# Interface swaps in a minibinder against a Glycomyces protein

The target is a tail specific protease domain-containing protein from Glycomyces.

Target sequence: MAETEDQLLGEFQRGPAIFTVFQTAKDPNVIRVDCRDNGGGPNPAATFLEGIGEPPYWHGAWNRDRWCPWIVAETRKVVKKPH

Starting binder: MRRESREELLRLAERMLRRIERFLRQLDEDSDNFWKLFPKFQDFRQLEEEIRRRPDGVSRELVRKVRRYTRQVRRTARSAREEIRRRRRRRRRR

All structures and binding effects described here are computed, and it would take experiments to confirm them.

## 1. D30A

The binder's loop residue D30, which only grazes target R14, becomes alanine. The variant comes out far behind in the prediction, so the starting design remains the incumbent, the best so far. No reliable pose emerges. Aspartate may shape the loop or attract the arginine from a distance, but so faint a contact hardly explains the loss.

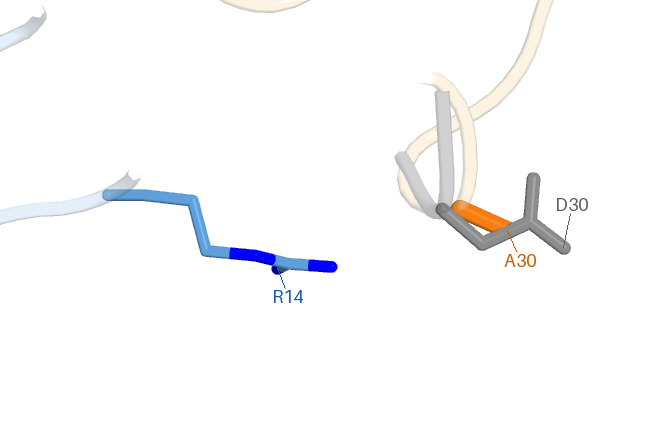
D30A near target R14, overlaid on the incumbent's pose, with the old side chain gray, the new one orange and the target blue. Here and below, any dashes link polar atoms that lie close in one sampled model; the description keeps to bonds found in a majority of the models.

## 2. K40S

Serine replaces K40 in binder helix 2, where the lysine forms a salt bridge with target D37. The calculation strongly disfavors the swap and cannot place the binder with confidence. Serine is short and uncharged, so the likely cost is leaving target D37 without its positive partner while the binder's acidic D43 is nearby.

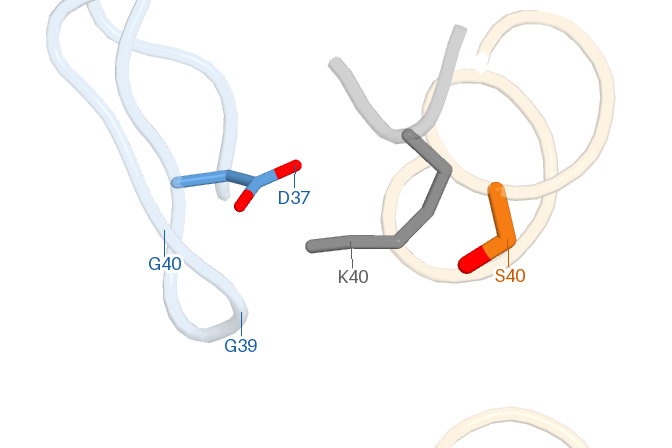
K40S with target D37, G39 and G40.

## 3. L27Y

This step puts tyrosine at binder L27, a loop residue whose backbone hydrogen-bonds to target R66. The design falls far behind in the prediction, with no dependable binding mode. Tyrosine offers the same backbone groups, so the effect may be indirect, perhaps a change in loop shape.

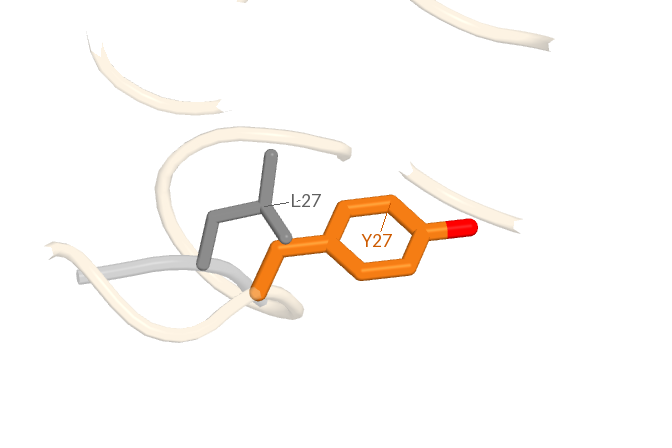
L27Y overlaid on the incumbent's pose, with no target residue near enough to draw.

## 4. L27D+Q42N+R68H

Binder L27 bonds through its backbone to target R66, and Q42 in helix 2 lightly brushes target C35, N43, P44, A45 and H59. Binder R68 in helix 3 hydrogen-bonds to the backbone of target G39. Swapping all three is heavily disfavored by the calculation, and the pose becomes uncertain. Histidine may lack arginine's reach, or aspartate may disturb the loop, but the effects cannot be separated.

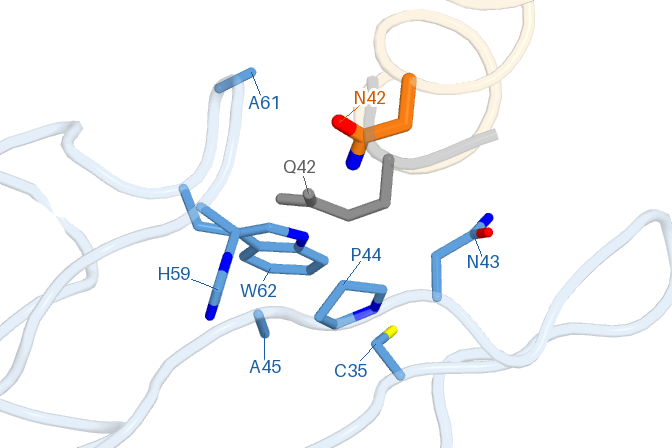
Q42N among target C35, N43, P44, A45, H59, A61 and W62.

## 5. K36Y+D43H+Q72T

In binder helix 2, K36 rests on target P16. Binder D43 lies against target G40 and hydrogen-bonds to target N43 and the G41 backbone, although it is near the similarly charged target D37. Binder Q72 in helix 3 just reaches target G39.

The combination comes out far behind in the prediction and yields no trustworthy pose. Removing the charge repulsion may not make up for disturbed hydrogen bonds, though either of the other swaps could be responsible.

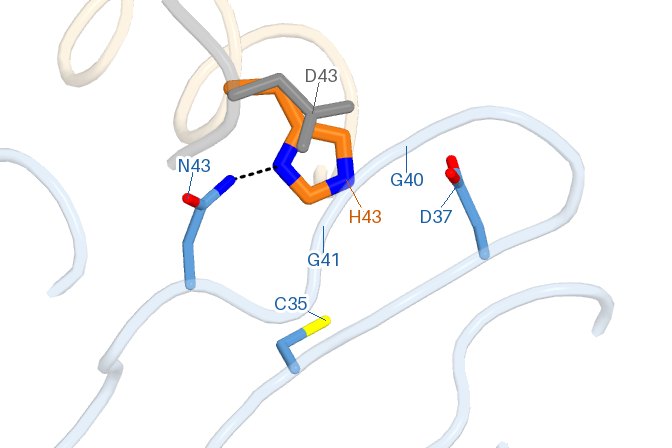
D43H with target C35, D37, G40, G41 and N43.

## 6. E21Y

Tyrosine takes the place of E21 in binder helix 1, which lies against target A61 and W62. The calculation disfavors it by a wide margin. The new ring contacts target R64 instead, and binder L24 and F41 also lose touch with target W62. Loosened packing around this large hydrophobic side chain is the probable cause.

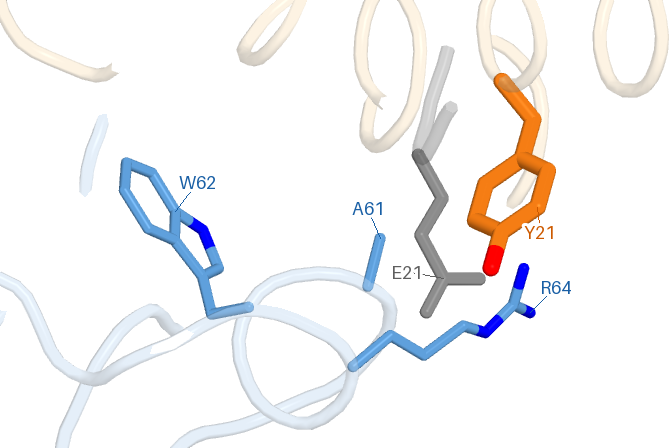
E21Y with target A61, W62 and R64.

## 7. L24I

Binder L24, in helix 1 against target W62, becomes its isomer isoleucine. This design comes out behind in the prediction. I24 has no lasting target contact, binder E21 leaves target W62, and binder F38 trades target F19 and C35 for A61. Binder Q42 gains contact with target W62 and a hydrogen bond to the A61 backbone. Branching closer to the backbone seems to shift the fit, at a cost these gains do not cover.

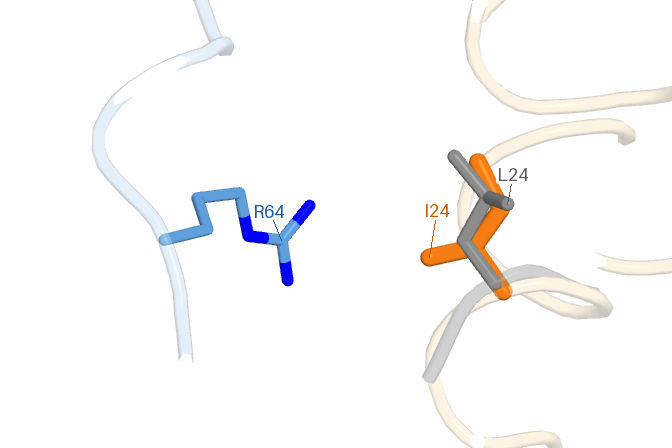
L24I near target R64, with the old binder overlaid on the new pose.

## 8. F38W+R45H+Y69Q

In binder helix 2, F38 nestles among target F19, C35, W62 and I71, while R45 lies along target H59 and G60. Binder Y69 in helix 3 covers target G40. The triple swap is disfavored by the calculation, leaving the starting design as the incumbent.

W38 keeps the old partners and adds target A45, H45 meets target G60 and A61, and Q69 hydrogen-bonds to the target G39 backbone. However, binder E21 loses target W62, and binder F41 loses target G60. The bulkier tryptophan might displace its neighbors, but no single swap can be blamed.

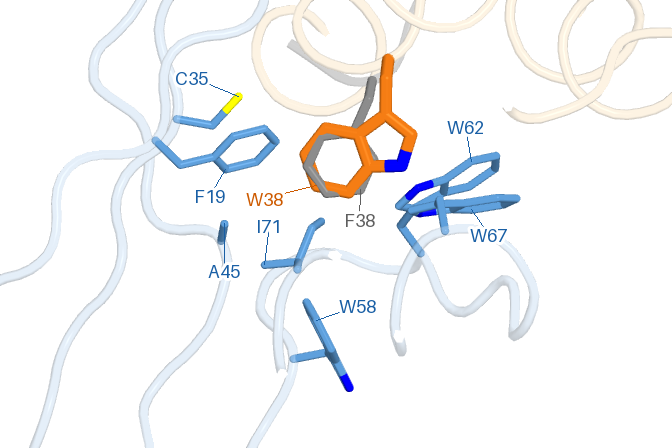
F38W among target F19, C35, A45, W58, W62, W67 and I71.

## 9. R45Y

Binder R45, lying along target H59 and G60, now becomes tyrosine. The variant comes out ahead in the prediction and becomes the incumbent.

Y45 rests on target G60. Glycine leaves the backbone exposed, which plausibly suits a flat ring better than a flexible, charged chain. The contacts explain the gain only partly, since binder L24 loses its packing with target W62 and binder R25 comes near the likewise positive target R64.

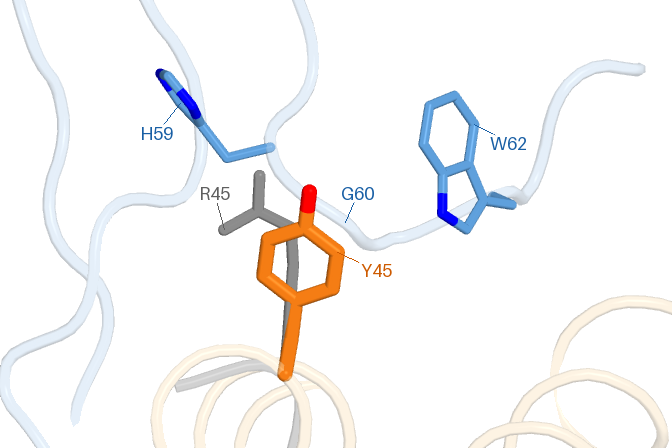
R45Y with target H59, G60 and W62.

## 10. D32Y

With R45Y carried forward, tyrosine replaces binder D32, which sits early in helix 2 and has no persistent target contact. The swap is strongly disfavored by the calculation, and no convincing pose results. The contacts offer no explanation. Aspartate often stabilizes the first turn of a helix, so the damage may lie within the binder.

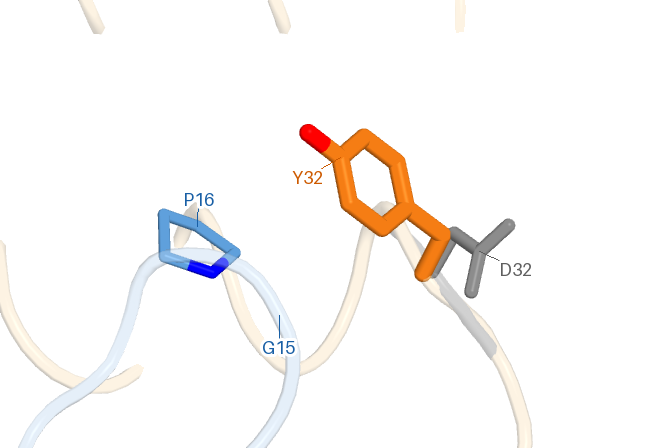
D32Y near target G15 and P16, overlaid on the incumbent's pose.

## 11. L24P

Proline goes in at binder L24, which in this incumbent only skims target R66. The prediction puts the variant far behind, with its placement unresolved. Proline lacks the backbone NH needed for helical hydrogen bonding, so it probably distorts helix 1 and the loop that follows.

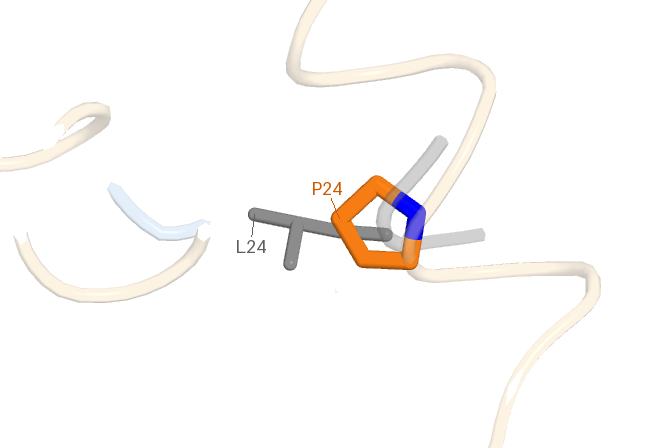
L24P overlaid on the incumbent's pose, with no target residue in drawing range.

## 12. E21H+Q42F+D43Q

Binder E21 touches target W62. Binder Q42 now lies against target N43 and hydrogen-bonds to the backbones of P44 and H59. Binder D43 still contacts target G40 and bonds to G41 and N43, close to the negative target D37. Together the swaps are favored by the calculation, and all three join R45Y in the incumbent.

H21 keeps the contact with target W62. F42 gives up the hydrogen bonds to sit against target C35, N43 and A45. Q43 stays on target G40 and hydrogen-bonds to its backbone and to target D37, so a neutral amide turns a repulsion into a polar pairing. That change and the added nonpolar packing are plausible reasons, though neither is tested alone.

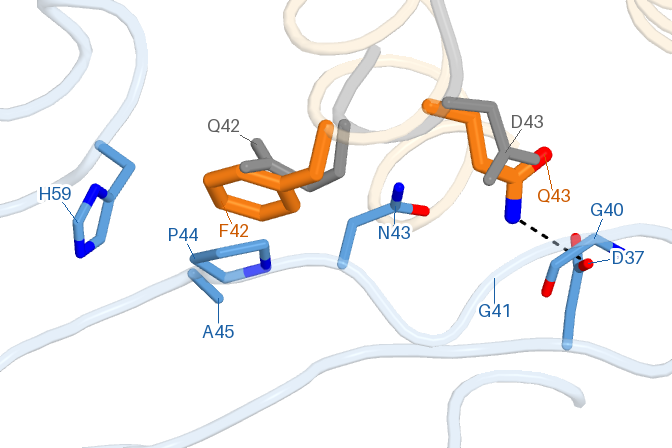
Q42F+D43Q with target D37, G40, G41, N43, P44, A45 and H59.

## 13. D32Y

Binder D32, still without a stable target partner, is swapped for tyrosine in the updated incumbent. The design again comes out far behind in the prediction and lacks a reliable pose. The same result in two backgrounds suggests that this aspartate supports the binder's local structure or charge balance.

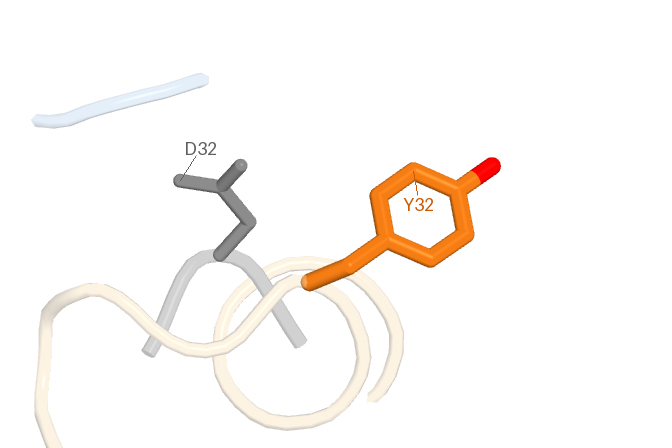
D32Y, with no target residue close enough to show.

## 14. F38L

Leucine replaces binder F38, which now contacts target F19, W62 and I71. The two designs come out about level in the prediction, and the incumbent keeps F38. L38 retains only target W62, suggesting that, in this background, a smaller hydrophobic side chain suffices if it reaches the tryptophan.

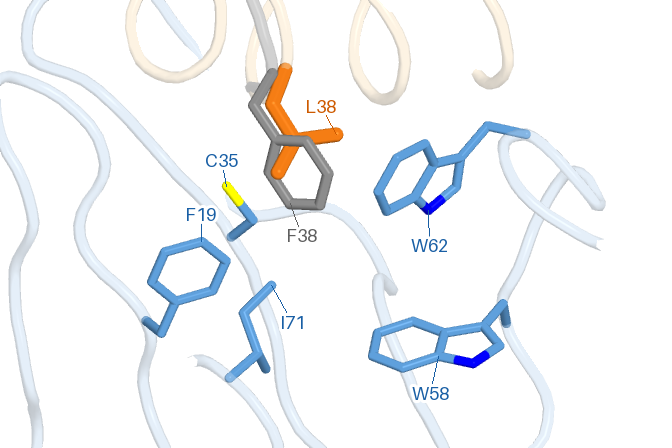
F38L among target F19, C35, W58, W62 and I71.

## 15. L24M

This step places methionine at binder L24, which in the incumbent touches target W62 and makes a backbone hydrogen bond to target R66. The calculation disfavors the swap. M24 still reaches the tryptophan but loses the hydrogen bond. Elsewhere, binder D30 gains a salt bridge with target R14, and binder F34 and F38 pick up target W67. As with isoleucine, new contacts do not compensate, perhaps because leucine's shape seats the end of helix 1 better.

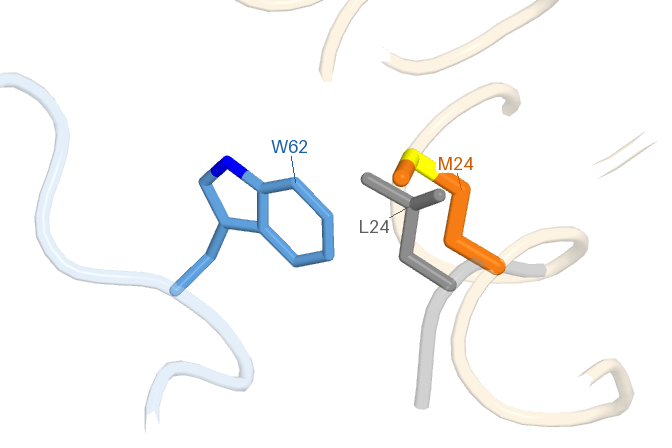
L24M beside target W62.

## 16. L24M+D32Y+F38L

Three earlier swaps are combined. Binder L24 engages target W62 and R66, binder D32 has no regular partner, and binder F38 meets target F19, W62 and I71. The result lands far behind in the prediction, without a credible pose. D32Y is the likeliest cause, since it alone produces a similar collapse, whereas L24M costs less and F38L is roughly neutral.

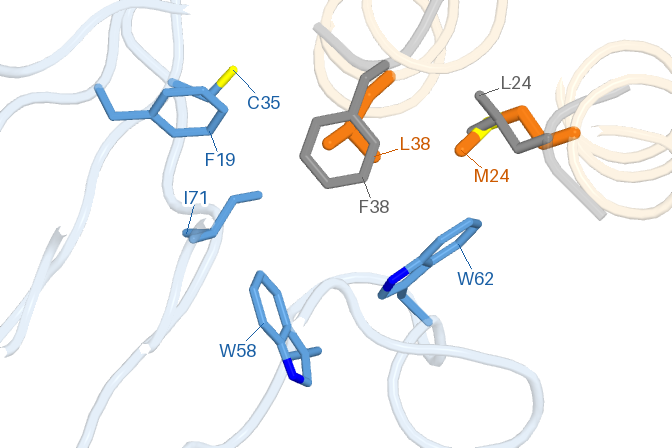
F38L+L24M overlaid on the incumbent's pose, with target F19, C35, W58, W62 and I71.

## The resulting design

The overall best is the incumbent from step 12, carrying E21H+Q42F+D43Q+R45Y. It comes out ahead of the start in the prediction, and its interface is modelled with confidence.

Final binder: MRRESREELLRLAERMLRRIHRFLRQLDEDSDNFWKLFPKFFQFYQLEEEIRRRPDGVSRELVRKVRRYTRQVRRTARSAREEIRRRRRRRRRR

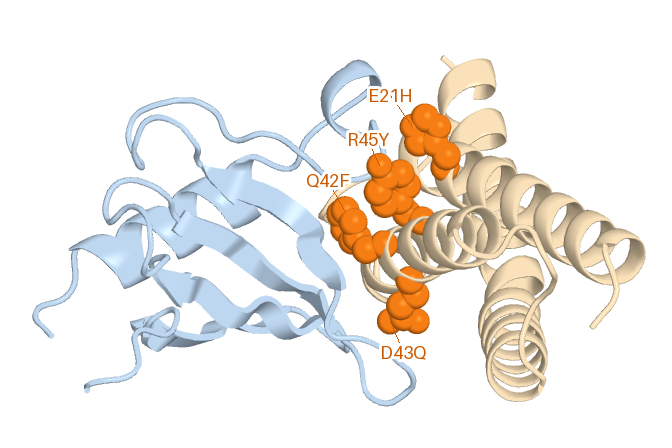
The final complex, with the target pale blue, the binder pale orange and the side chains of E21H+Q42F+D43Q+R45Y as orange spheres.

## What this target wants from a binder

The predictions favor a hydrophobic center supplied mostly by binder helix 2. Binder F34, F38 and F41, joined by H21 and L24 from helix 1, surround target W62. Binder W35 covers target F19, W70 and I71, and binder P39 fits against target A17 and C35. Position 38 accepts phenylalanine or leucine, while position 24 prefers leucine to every alternative tried. Tyrosine is favored at 45, over target G60, and phenylalanine at 42 belongs to a favored combination.

Around that center, the favored designs match the target's polar groups. Target D37 pairs with a positive K40 and a neutral Q43 on the binder, and target D65 with binder R25. The binder's backbone at 24, 27 and 29 bonds to target R66 or R14, while binder R68 and Y69 meet target G39 and G40.

The predictions argue against removing the charge at binder position 40, putting proline at 24, or placing tyrosine at 21, 27 or 32. They also favor keeping binder D30 and D32, whose swaps are costly even though these residues hardly touch the target.